How does a binder grip a site made mostly of loops, where greasy side chains lie among charged groups and backbone atoms that need hydrogen-bond partners? That is the problem posed to a nanobody by 2-(1,2-epoxy-1,2-dihydrophenyl)acetyl-CoA isomerase from Actinomycetes. Every structure and every effect on binding here is a computed prediction, not a measurement.

Target sequence: MATTVDVVDDGCVRTLVMNGPMSLNSLAESTANALHDQIQMAERDENIHAIVLTGAGEHFSAGGDAEGVLSAHGPSDDDAILRFMRAYQRAARAVWESPLPIIAAVSGVAYGGAFNLAIACDLVVCSRSARFCQVFLRRGLVPDFGGAFILPRIVGMQRAKELILLADEIDAVAAYDLGFVNVVVDTPDQARSHAQGLAHRISAESRLAVSLTKKLLHQSASGSFPSALELEALSQTLVLGSDKARSAFEAFRER

Starting nanobody: EVQLVESGGGLVQPGGSLTLSCAASGFTFSIFVMAWYRQAPGKKRELVAGVSGSGSTNYMDSVKGRFTISRDNAKNSVYLQMNSLRAEDTAVYYCAAAGLDPNGFIIYYWGQGTLVTVSS

This is the structural model for those sequences.
């Protein structure tokens, strides 16, 4: 059975759980579509302010459904292969471009596309059991889920080439040292709880201010300093008119 | 050599109970997901229940509340407690394991199966 995406809400934090017990939470086409759809639904729900993305049980995800990809390729159906790849790309874009903060809680295996899905999130919390691998070349594949774009921007080009070309597995401590993991904790349950705690902390802030702050950070990757300052000025103008900022200034004036 | 050996199958009356056992060897049991599948004559094999190395469980809808999967990592064994058995539970039950090989491919191991017959 294909990995499902289960939804568990706790106040304003939505947790998306990849759940495929016999596939190690592998990313089927339907799984990628469900991730995309659930992120879109969270964005439209004014009560949801942050997302946690995790895997059920001991693993985050074994990555792309290699058997499904090979089956689609075997009878030379290029249209089916491209639709499959577009589902992956839509999921990666949904995570990367979301106005909501998204925090990955990673334990056990985070391989290939799942590695890249995790680092597309805004923060990554992992347990000591986490194992990361850019496994693509061992499978005769190229990186997907935007990994070739995202990874060098986090760890630098030389480290990204090392991880991708050698395809060596690395552990939680190495991932933290390389800079694509923010927090290491002891157990899978602690990783999920810590991620949920961070999501709640961010949720206490203005939803608009958080969204625009994420956008400012992402735009810096492709923009100039003058264009970054223009977006900053416009973004700040919008939040200064918000109820949250007005309340904060009023409280300061009274004391 | 990898082996999954089922036991505990047999003939039981409706409403009765059975416990299936699966003894595993030849792989690192604690990091594999363990499951029970079943196949009735003329039907597709279906996932009945699964348990991760950490004890997280999953059940098909028709067995929830009647069946309980468990594992003992010290004994390299997985169990299926089947209560309130019905005629439609008649099938060959297979123990299965899923994990990753050193190259990151998902690998599956299967037992030979044990027959459960629910009949008056």
């Amino acid at each position: 059975m294909a990995t499902t995406v289960d939804v568990v809400d706790d106040g304003c934090v939505r947790t998306l759980v990849m759940n495929g017990p016999m596939s190690l939470n592998s990313l089927a086409e339907s799984t990628a579509n469900a991730l995309h759809d659930q992120i879109q639904m969270a964005e439209r729900d004014e009560n949801i302010h942050a997302i946690v993305l995790t895997g059920a049980g001991e693993h985050f995800s074994a990555g792309g459904d290699a058997e499904g990809v090979l089956s689609a390729h075997g009878p030379s159906d290029d249209d089916a292969i491209l639709r499959f790849m577009r589902a992956y790309q839509r999921a990666a874009r949904a995570v990367w471009e979301s106005p909501l903060p998204i925090i990955a809680a990673v334990s056990g295996v985070a391989y290939g596309g799942a590695f890249n899905l995790a680092i597309a999130c805004d923060l990554v919390v992992c347990s000591r059991s986490a194992r990361f691998c850019q496994v693509f070349l061992r499978r005769g594949l190229v990186p997907d889920f935007g990994g070739a774009f995202i990874l060098p921007r986090i760890v630098g080009m030389q480290r990204a080439k090392e991880l991708i070309l050698l395809a060596d597995e690395i552990d939680a401590v190495a991932a933290y040292d390389l800079g694509f993991v923010n927090v290491v904790v002891d157990t899978p349950d602690q990783a999920r709880s810590h991620a949920q705690g961070l999501a709640h902390r961010i949720s206490a802030e203005s939803r608009l201010a958080v969204s625009l702050t994420k956008k400012l950070l992402h735009q810096s990757a492709s923009g100039s300093f003058p264009s970054a300052l223009e977006l900053e000025a416009l973004s700040q103008t919008l939040v200064l008119g918000s109820d949250k900022a007005r309340s904060a200034f009023e409280a300061f004036r009274e004391r | 050599e990898v082996q999954l050996v089922e036991s505990g199958g047999g003939l039981v009356q409706p409403g009765g109970s059975l416990t299936l056992s699966c003894a595993a060897s030849g792989f690192t049991f604690s990091i594999f997901v363990m499951a029970w599948y079943r196949q009735a004559p003329g039907k597709k094999r279906e996932l009945v229940a699964g348990v991760s190395g950490s004890g997280s469980t999953n059940y098909m809808d028709s067995v929830k509340g009647r069946f309980t999967i468990s594992r003992d990592n010290a004994k390299n064994s997985v169990y299926l407690q089947m209560n309130s058995l019905r005629a439609e539970d008649t099938a060959v039950y297979y123990c299965a394991a899923a994990g990753l090989d050193p190259n990151g491919f998902i690998i599956y191991y299967w037992g030979q199966g044990t027959l459960v017959t629910v009949s008056s």

Numbering is sequential along each chain and follows no antibody scheme. At the start, binder Val33, Ala35, Tyr37, Ala98 and Tyr108 surround target Met22. Among the nanobody's binding loops, CDR2 meets target Pro21 and Glu58, while CDR3 reaches target Leu24, Arg138 and Arg139. Each mutant is compared with the parent sequence, the best design up to that point.

Q: What happens with Ser52 to Thr in CDR2, plus Asn103 to Ile and Gly104 to Tyr in CDR3?

A: Predicted affinity falls, so the parent stays. Binder Gly104 had made a backbone hydrogen bond to target Arg139, while the other two positions only brushed the target. The mutant cannot be placed reliably, and no single swap can be blamed.

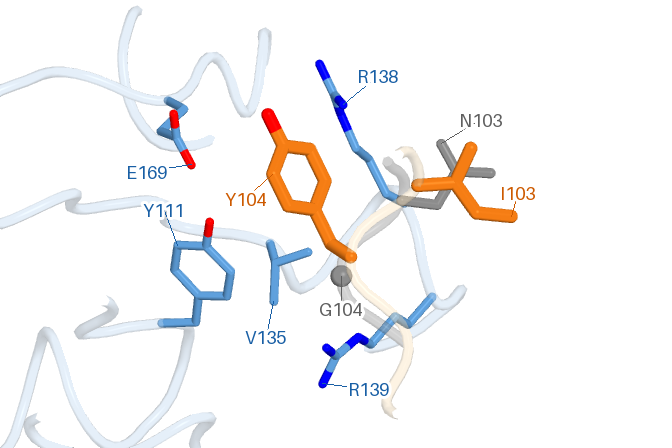
Gly104 to Tyr and Asn103 to Ile, with old side chains gray, new ones orange, and target residues including Val135, Arg138 and Arg139 blue. Dashes in these pictures mark polar contacts in a single prediction; only those that persist from model to model count as bonds in the text.

Q: What does Ala97 to Leu do at the base of CDR3?

A: It brings a large predicted loss and is dropped. Binder Ala97 only grazed target Met22, and the leucine's contacts are uncertain. The extra bulk may disturb the nanobody's own packing.

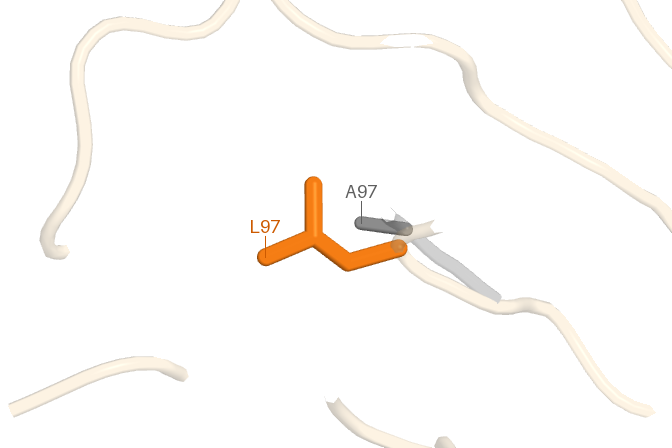
Ala97 to Leu overlaid on the parent's pose, with no target residue near enough to draw.

Q: How about Val33 to Gly in CDR1, with Ser56 to Tyr and Asn58 to Gln in CDR2?

A: Predicted affinity rises sharply, and this becomes the parent sequence. Binder Ser56 had no lasting contact, whereas Tyr56 lies against target Ala56 and Gly57, small residues that leave room for a flat ring. Binder Gln58 keeps the contact with target Pro21 and, being one carbon longer, reaches the backbone of target Asn19 with a hydrogen bond. Binder Gly33 largely gives up valine's packing against target Pro21 and Met22.

Elsewhere, binder Thr57 gains a backbone bond to target Asn19 and binder Leu47 meets target Met1, though binder Leu100 leaves target Tyr111. The CDR2 contacts are a plausible cause, but the three swaps share the credit.

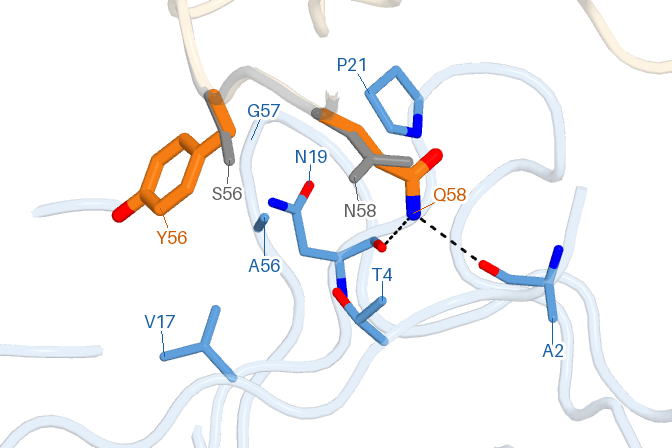
Asn58 to Gln and Ser56 to Tyr near target Asn19, Pro21, Ala56 and Gly57, with the old binder overlaid on the new pose.

Q: What follows from Gly104 to Leu alone, in CDR3?

A: The modelled interaction gets much weaker, and glycine stays. With no dependable pose, the fate of its backbone bond to target Arg139 is unknown. Glycine can adopt backbone angles that other residues find costly, and this loop may prefer them.

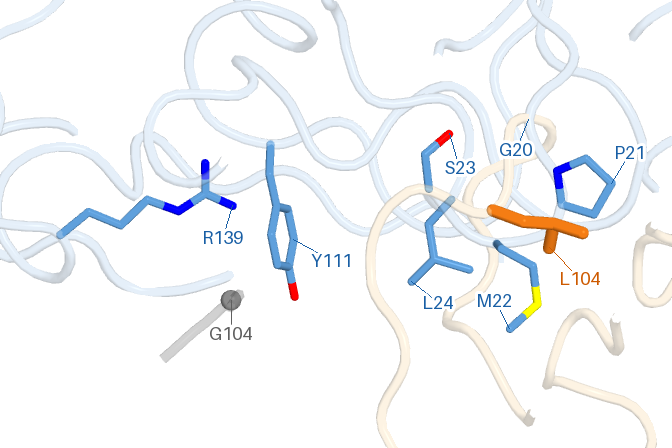
Gly104 to Leu overlaid on the parent's pose, with target Met22, Leu24, Tyr111 and Arg139.

Q: Suppose CDR3 takes Ala96 to Phe, Asn103 to Lys and Ile106 to Leu?

A: This is a far poorer predicted binder and is set aside. In the parent, Ile106 rests on target Ser23, Ala96 skims target Met22, and Asn103 lies by target Val135 and Arg138. Lysine near arginine could be repelled, but the mutant's placement is too uncertain to tell.

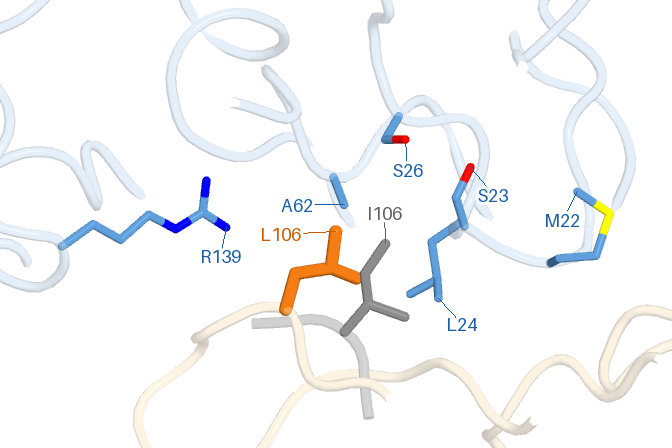
Ile106 to Leu with target Met22, Ser23, Leu24 and Arg139.

Q: And Ala96 to Phe by itself?

A: Predicted affinity is again much lower, so alanine remains. Its light touch on target Met22 gives way to an unresolved pose, perhaps because a ring does not fit at the loop's base. This swap could account for the previous loss, though that does not clear its two companions.

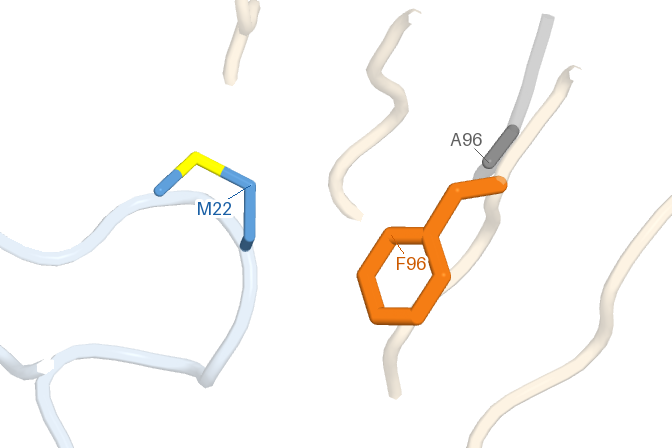
Ala96 to Phe beside target Met22.

Q: What comes of Ala98 to Leu in CDR3?

A: Predicted affinity falls steeply, and the parent stands. Alanine sits against target Met22, while leucine also touches target Ser23 and Leu24. Other contacts appear, but binder Tyr37 loses target Met22 and binder Thr57 loses its bond to target Asn19. The larger side chain seems to pry apart an existing fit.

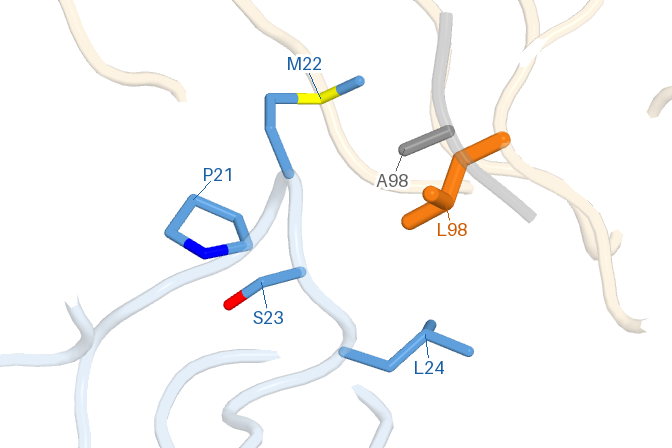
Ala98 to Leu with target Pro21, Met22, Ser23 and Leu24.

Q: What about Ser54 to Asp in CDR2, with Phe105 to Gly and Ile106 to Pro in CDR3?

A: Predicted affinity is about the same, and the swaps are not kept. Where serine made only glancing contact, binder Asp54 hydrogen-bonds to the backbone of target Gly57 and forms a salt bridge with target Arg192. However, binder Gly105 loses the packing against target Arg139, Pro106 trades target Ser23 for a faint touch on Leu24, and backbone bonds to target Glu58 and Arg139 disappear. Gains and losses may cancel.

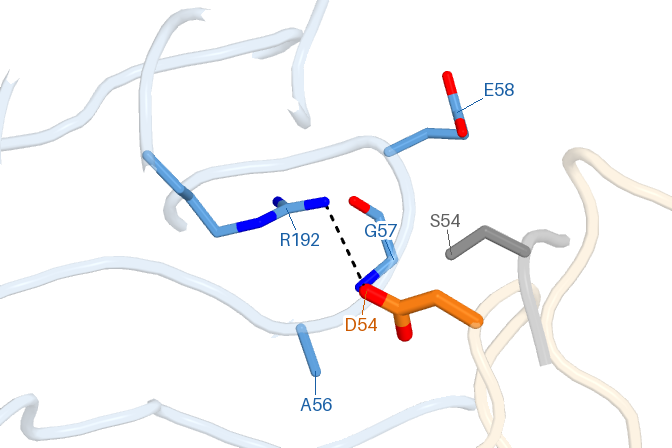
Ser54 to Asp with target Gly57, Glu58 and Arg192.

Q: How does Ala98 to Met fare?

A: It gives a large predicted loss and is discarded. Binder Met98 keeps alanine's contact with target Met22 and adds target Leu24, yet binder Tyr37 and Thr57 lose the same contacts as with leucine. Since branched and flexible side chains behave alike, size is the likely problem.

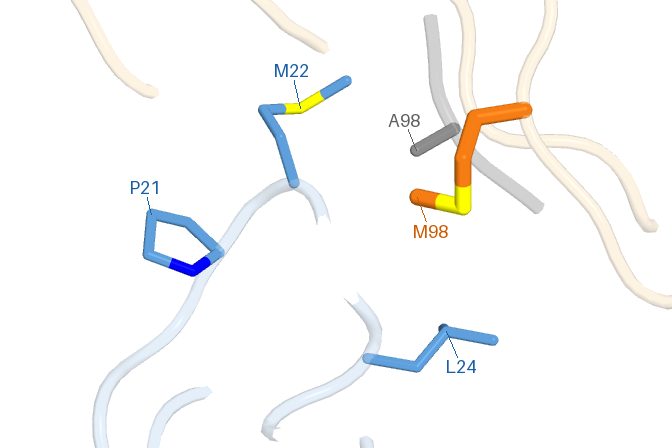
Ala98 to Met with target Pro21, Met22 and Leu24.

Q: What if Gly33 to Tyr in CDR1 joins Ser54 to Lys and Tyr56 to Phe in CDR2?

A: The modelled interaction gets far weaker, leaving the parent in place. Binder Tyr33 presses on target Pro21 and Met22, Lys54 engages target Glu58, and the ring at 56 moves from target Ala56 toward Glu58 and Pro188. The whole nanobody shifts, losing Ala35's contact with target Met22, Leu47's with target Met1 and Thr57's with target Asn19. Bulk at 33 might drive this, but it is not tested alone.

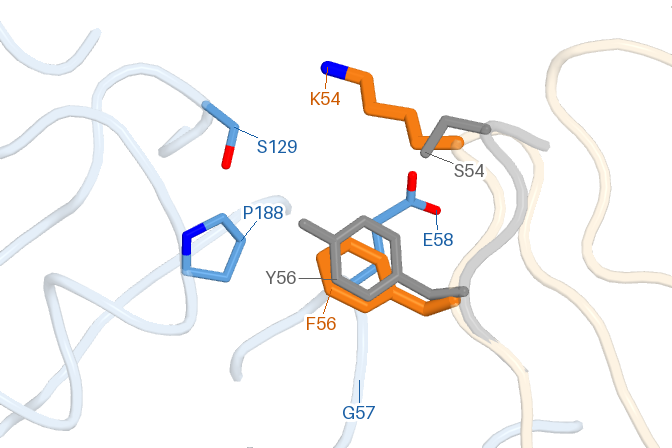
Tyr56 to Phe and Ser54 to Lys near target Gly57, Glu58 and Pro188, with the old binder overlaid on the new pose.

Q: What do Gly33 to Met and Met34 to Asp in CDR1 do alongside Ser52 to Leu in CDR2?

A: Predicted affinity is far lower, and none is retained. All three original residues touched the target only lightly, and no trustworthy pose emerges. Binder position 34 usually faces the nanobody's core, where a charge would be costly, though crowding at 33 or 52 is also possible.

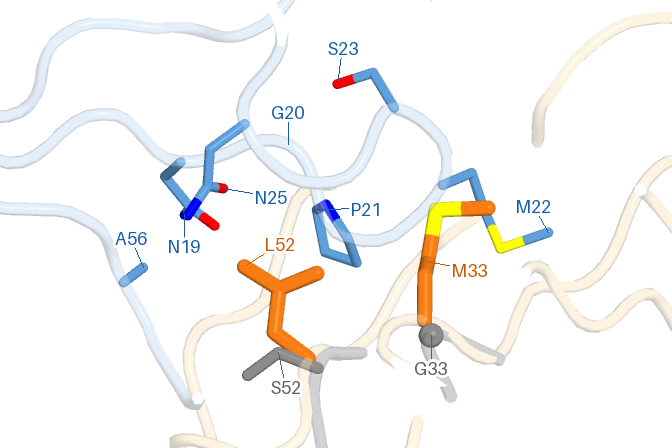
Ser52 to Leu and Gly33 to Met overlaid on the parent's pose, with target Asn19, Pro21, Met22 and Ala56.

Q: What is the effect of Gly53 to Pro in CDR2?

A: The mutant is a much poorer predicted binder, so glycine is kept. Its backbone hydrogen bond to target Glu58 becomes simple packing with proline. Proline has no amide hydrogen to donate and restricts the backbone, which probably outweighs a new bond from binder Ser54 to the same glutamate.

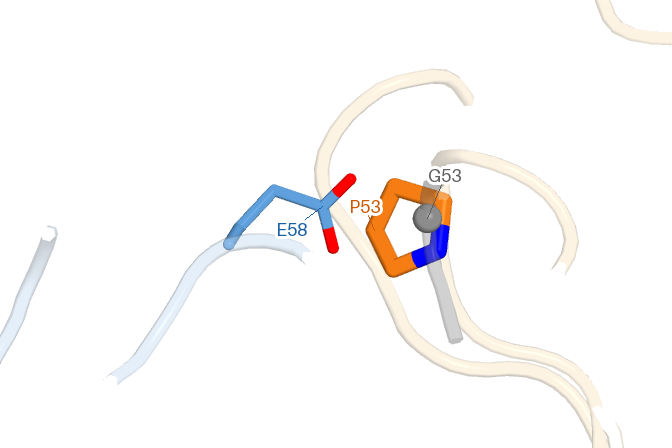
Gly53 to Pro beside target Glu58.

Q: Where do Ala97 to Ser, Gly104 to Leu and Phe105 to Lys, all in CDR3, lead?

A: They bring a predicted loss and are not carried forward. Binder Ser97, like alanine, hardly meets target Met22. Binder Leu104 keeps the backbone bond to target Arg139 and adds packing against target Tyr111, Cys133 and Arg138. Binder Lys105 still leans on target Arg139 and gains a salt bridge to target Glu67. Binder Tyr56 and Leu100 each exchange partners, but the contacts do not readily explain the loss.

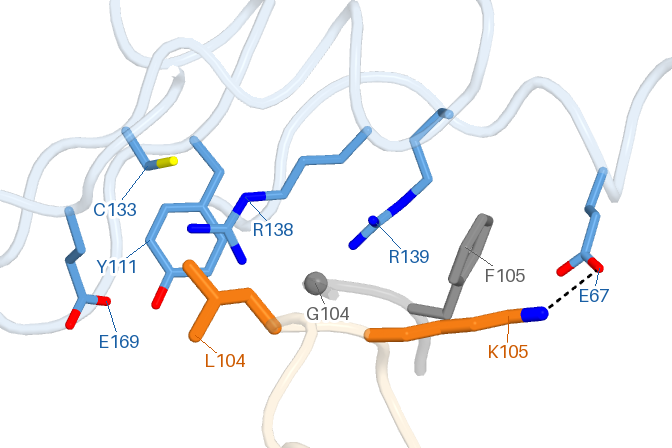
Gly104 to Leu and Phe105 to Lys with target Glu67, Tyr111, Cys133, Arg138 and Arg139.

Q: What does Ser52 to Asn do in CDR2?

A: The modelled interaction gets stronger, making this the parent sequence. Serine only skirted target Pro21, Gly57 and Glu58. Asparagine settles against target Pro21 and hydrogen-bonds to the backbone of target Ala56. This swap alone earns the credit, probably because its amide spans a gap that the short hydroxyl could not.

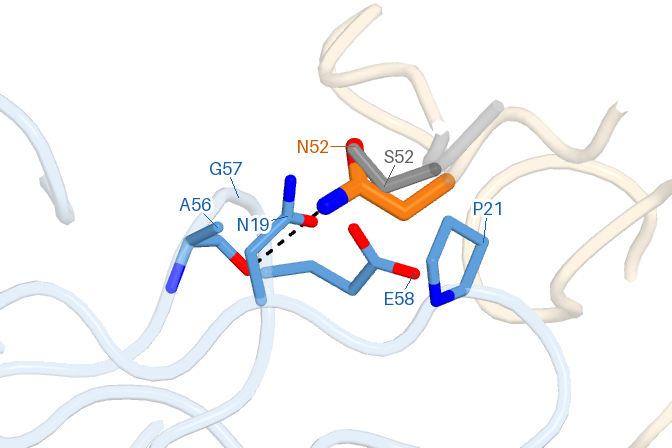
Ser52 to Asn with target Pro21, Ala56, Gly57 and Glu58.

Q: How does Phe32 to Tyr in CDR1 combine with Gly104 to Leu and Tyr108 to Lys in CDR3?

A: Predicted affinity falls a long way, and the parent holds. Binder Phe32 had little contact, but Tyr108 both packed against target Met22 and bonded to its backbone, a double role lysine is unlikely to fill. The new contacts are unknown, however, and Gly104 to Leu was already damaging alone.

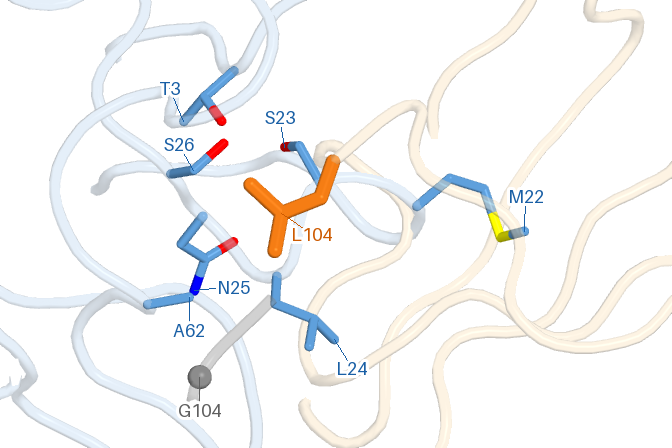
Gly104 to Leu overlaid on the parent's pose, with target Met22, Ser23 and Leu24.

Q: What about Thr57 to His in CDR2, with Pro102 to Arg and Asn103 to Gln in CDR3?

A: Predicted affinity is essentially unchanged, and the parent continues. Binder His57 preserves threonine's bond to target Asn19, as one might expect of a bond made by the backbone. Binder Pro102 and Asn103 were marginal contacts, and now Arg102 finds no stable partner while Gln103 just grazes target Arg139. These side chains appear to matter little.

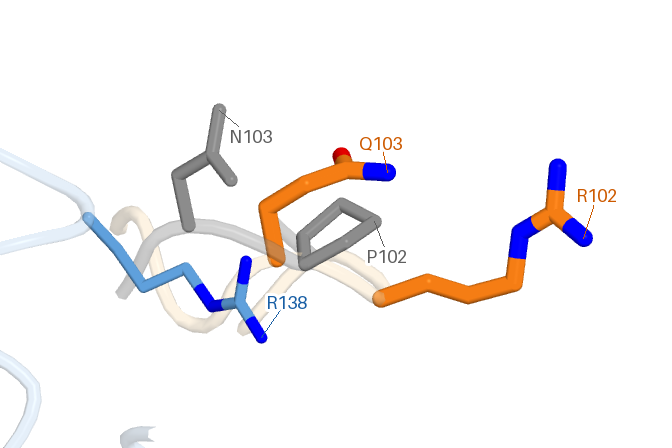
Asn103 to Gln and Pro102 to Arg with target Arg138.

Q: What happens with Asn52 to Ser and Gln58 to Glu in CDR2, plus Tyr108 to Ile in CDR3?

A: The predicted loss is large, so the swaps are dropped. In the parent, all three positions bond to target backbone: Asn52 to Ala56, Gln58 to Ala2 and Asn19, and Tyr108 to Met22. Serine undoes an earlier gain, glutamate lacks the amide's donor, and isoleucine has no hydroxyl. Without a reliable pose, each remains only a suspect.

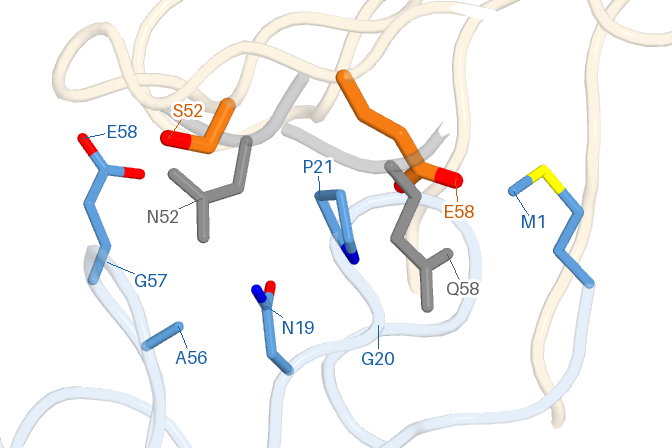
Gln58 to Glu and Asn52 to Ser with target Met1, Asn19, Pro21 and Ala56.

The best design overall carries Val33 to Gly, Ser52 to Asn, Ser56 to Tyr and Asn58 to Gln. Its predicted affinity is far higher than the starting nanobody's, and its interface is modelled with moderate confidence.

Final sequence: EVQLVESGGGLVQPGGSLTLSCAASGFTFSIFGMAWYRQAPGKKRELVAGVNGSGYTQYMDSVKGRFTISRDNAKNSVYLQMNSLRAEDTAVYYCAAAGLDPNGFIIYYWGQGTLVTVSS

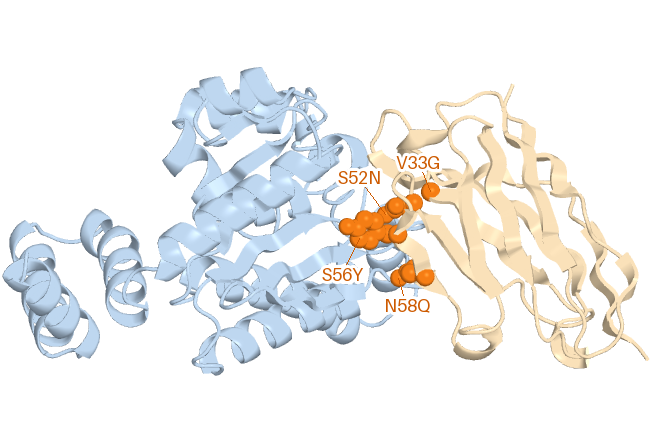
The whole final complex, with the target pale blue, the binder pale orange and side chains that differ from the start as orange spheres.

What, then, does this target want? The predictions favor a close fit around target Met22, with small alanines at binder 35 and 98 and a tyrosine at 108 offering both ring and hydroxyl. In CDR2 they favor amides at 52 and 58 that reach target backbone, a tyrosine at 56 over target Ala56 and Gly57, and backbone bonds from binder 53 and 54 to target Glu58 and from binder 57 to target Asn19. In CDR3, hydrophobic Leu100 covers target Leu24, Val109 and Tyr111, Ile106 meets target Ser23, and Gly104 and Phe105 hold target Arg139.

The predictions argue against bulk at binder 96, 97 and 98, proline at 53, and large replacements for Gly104. Large residues at 33 and removal of Tyr108 also look unfavorable, though they appear only in combination with other swaps. Above all, the predictions favor new contacts that leave the existing fit around target Met22 and the CDR2 backbone bonds intact.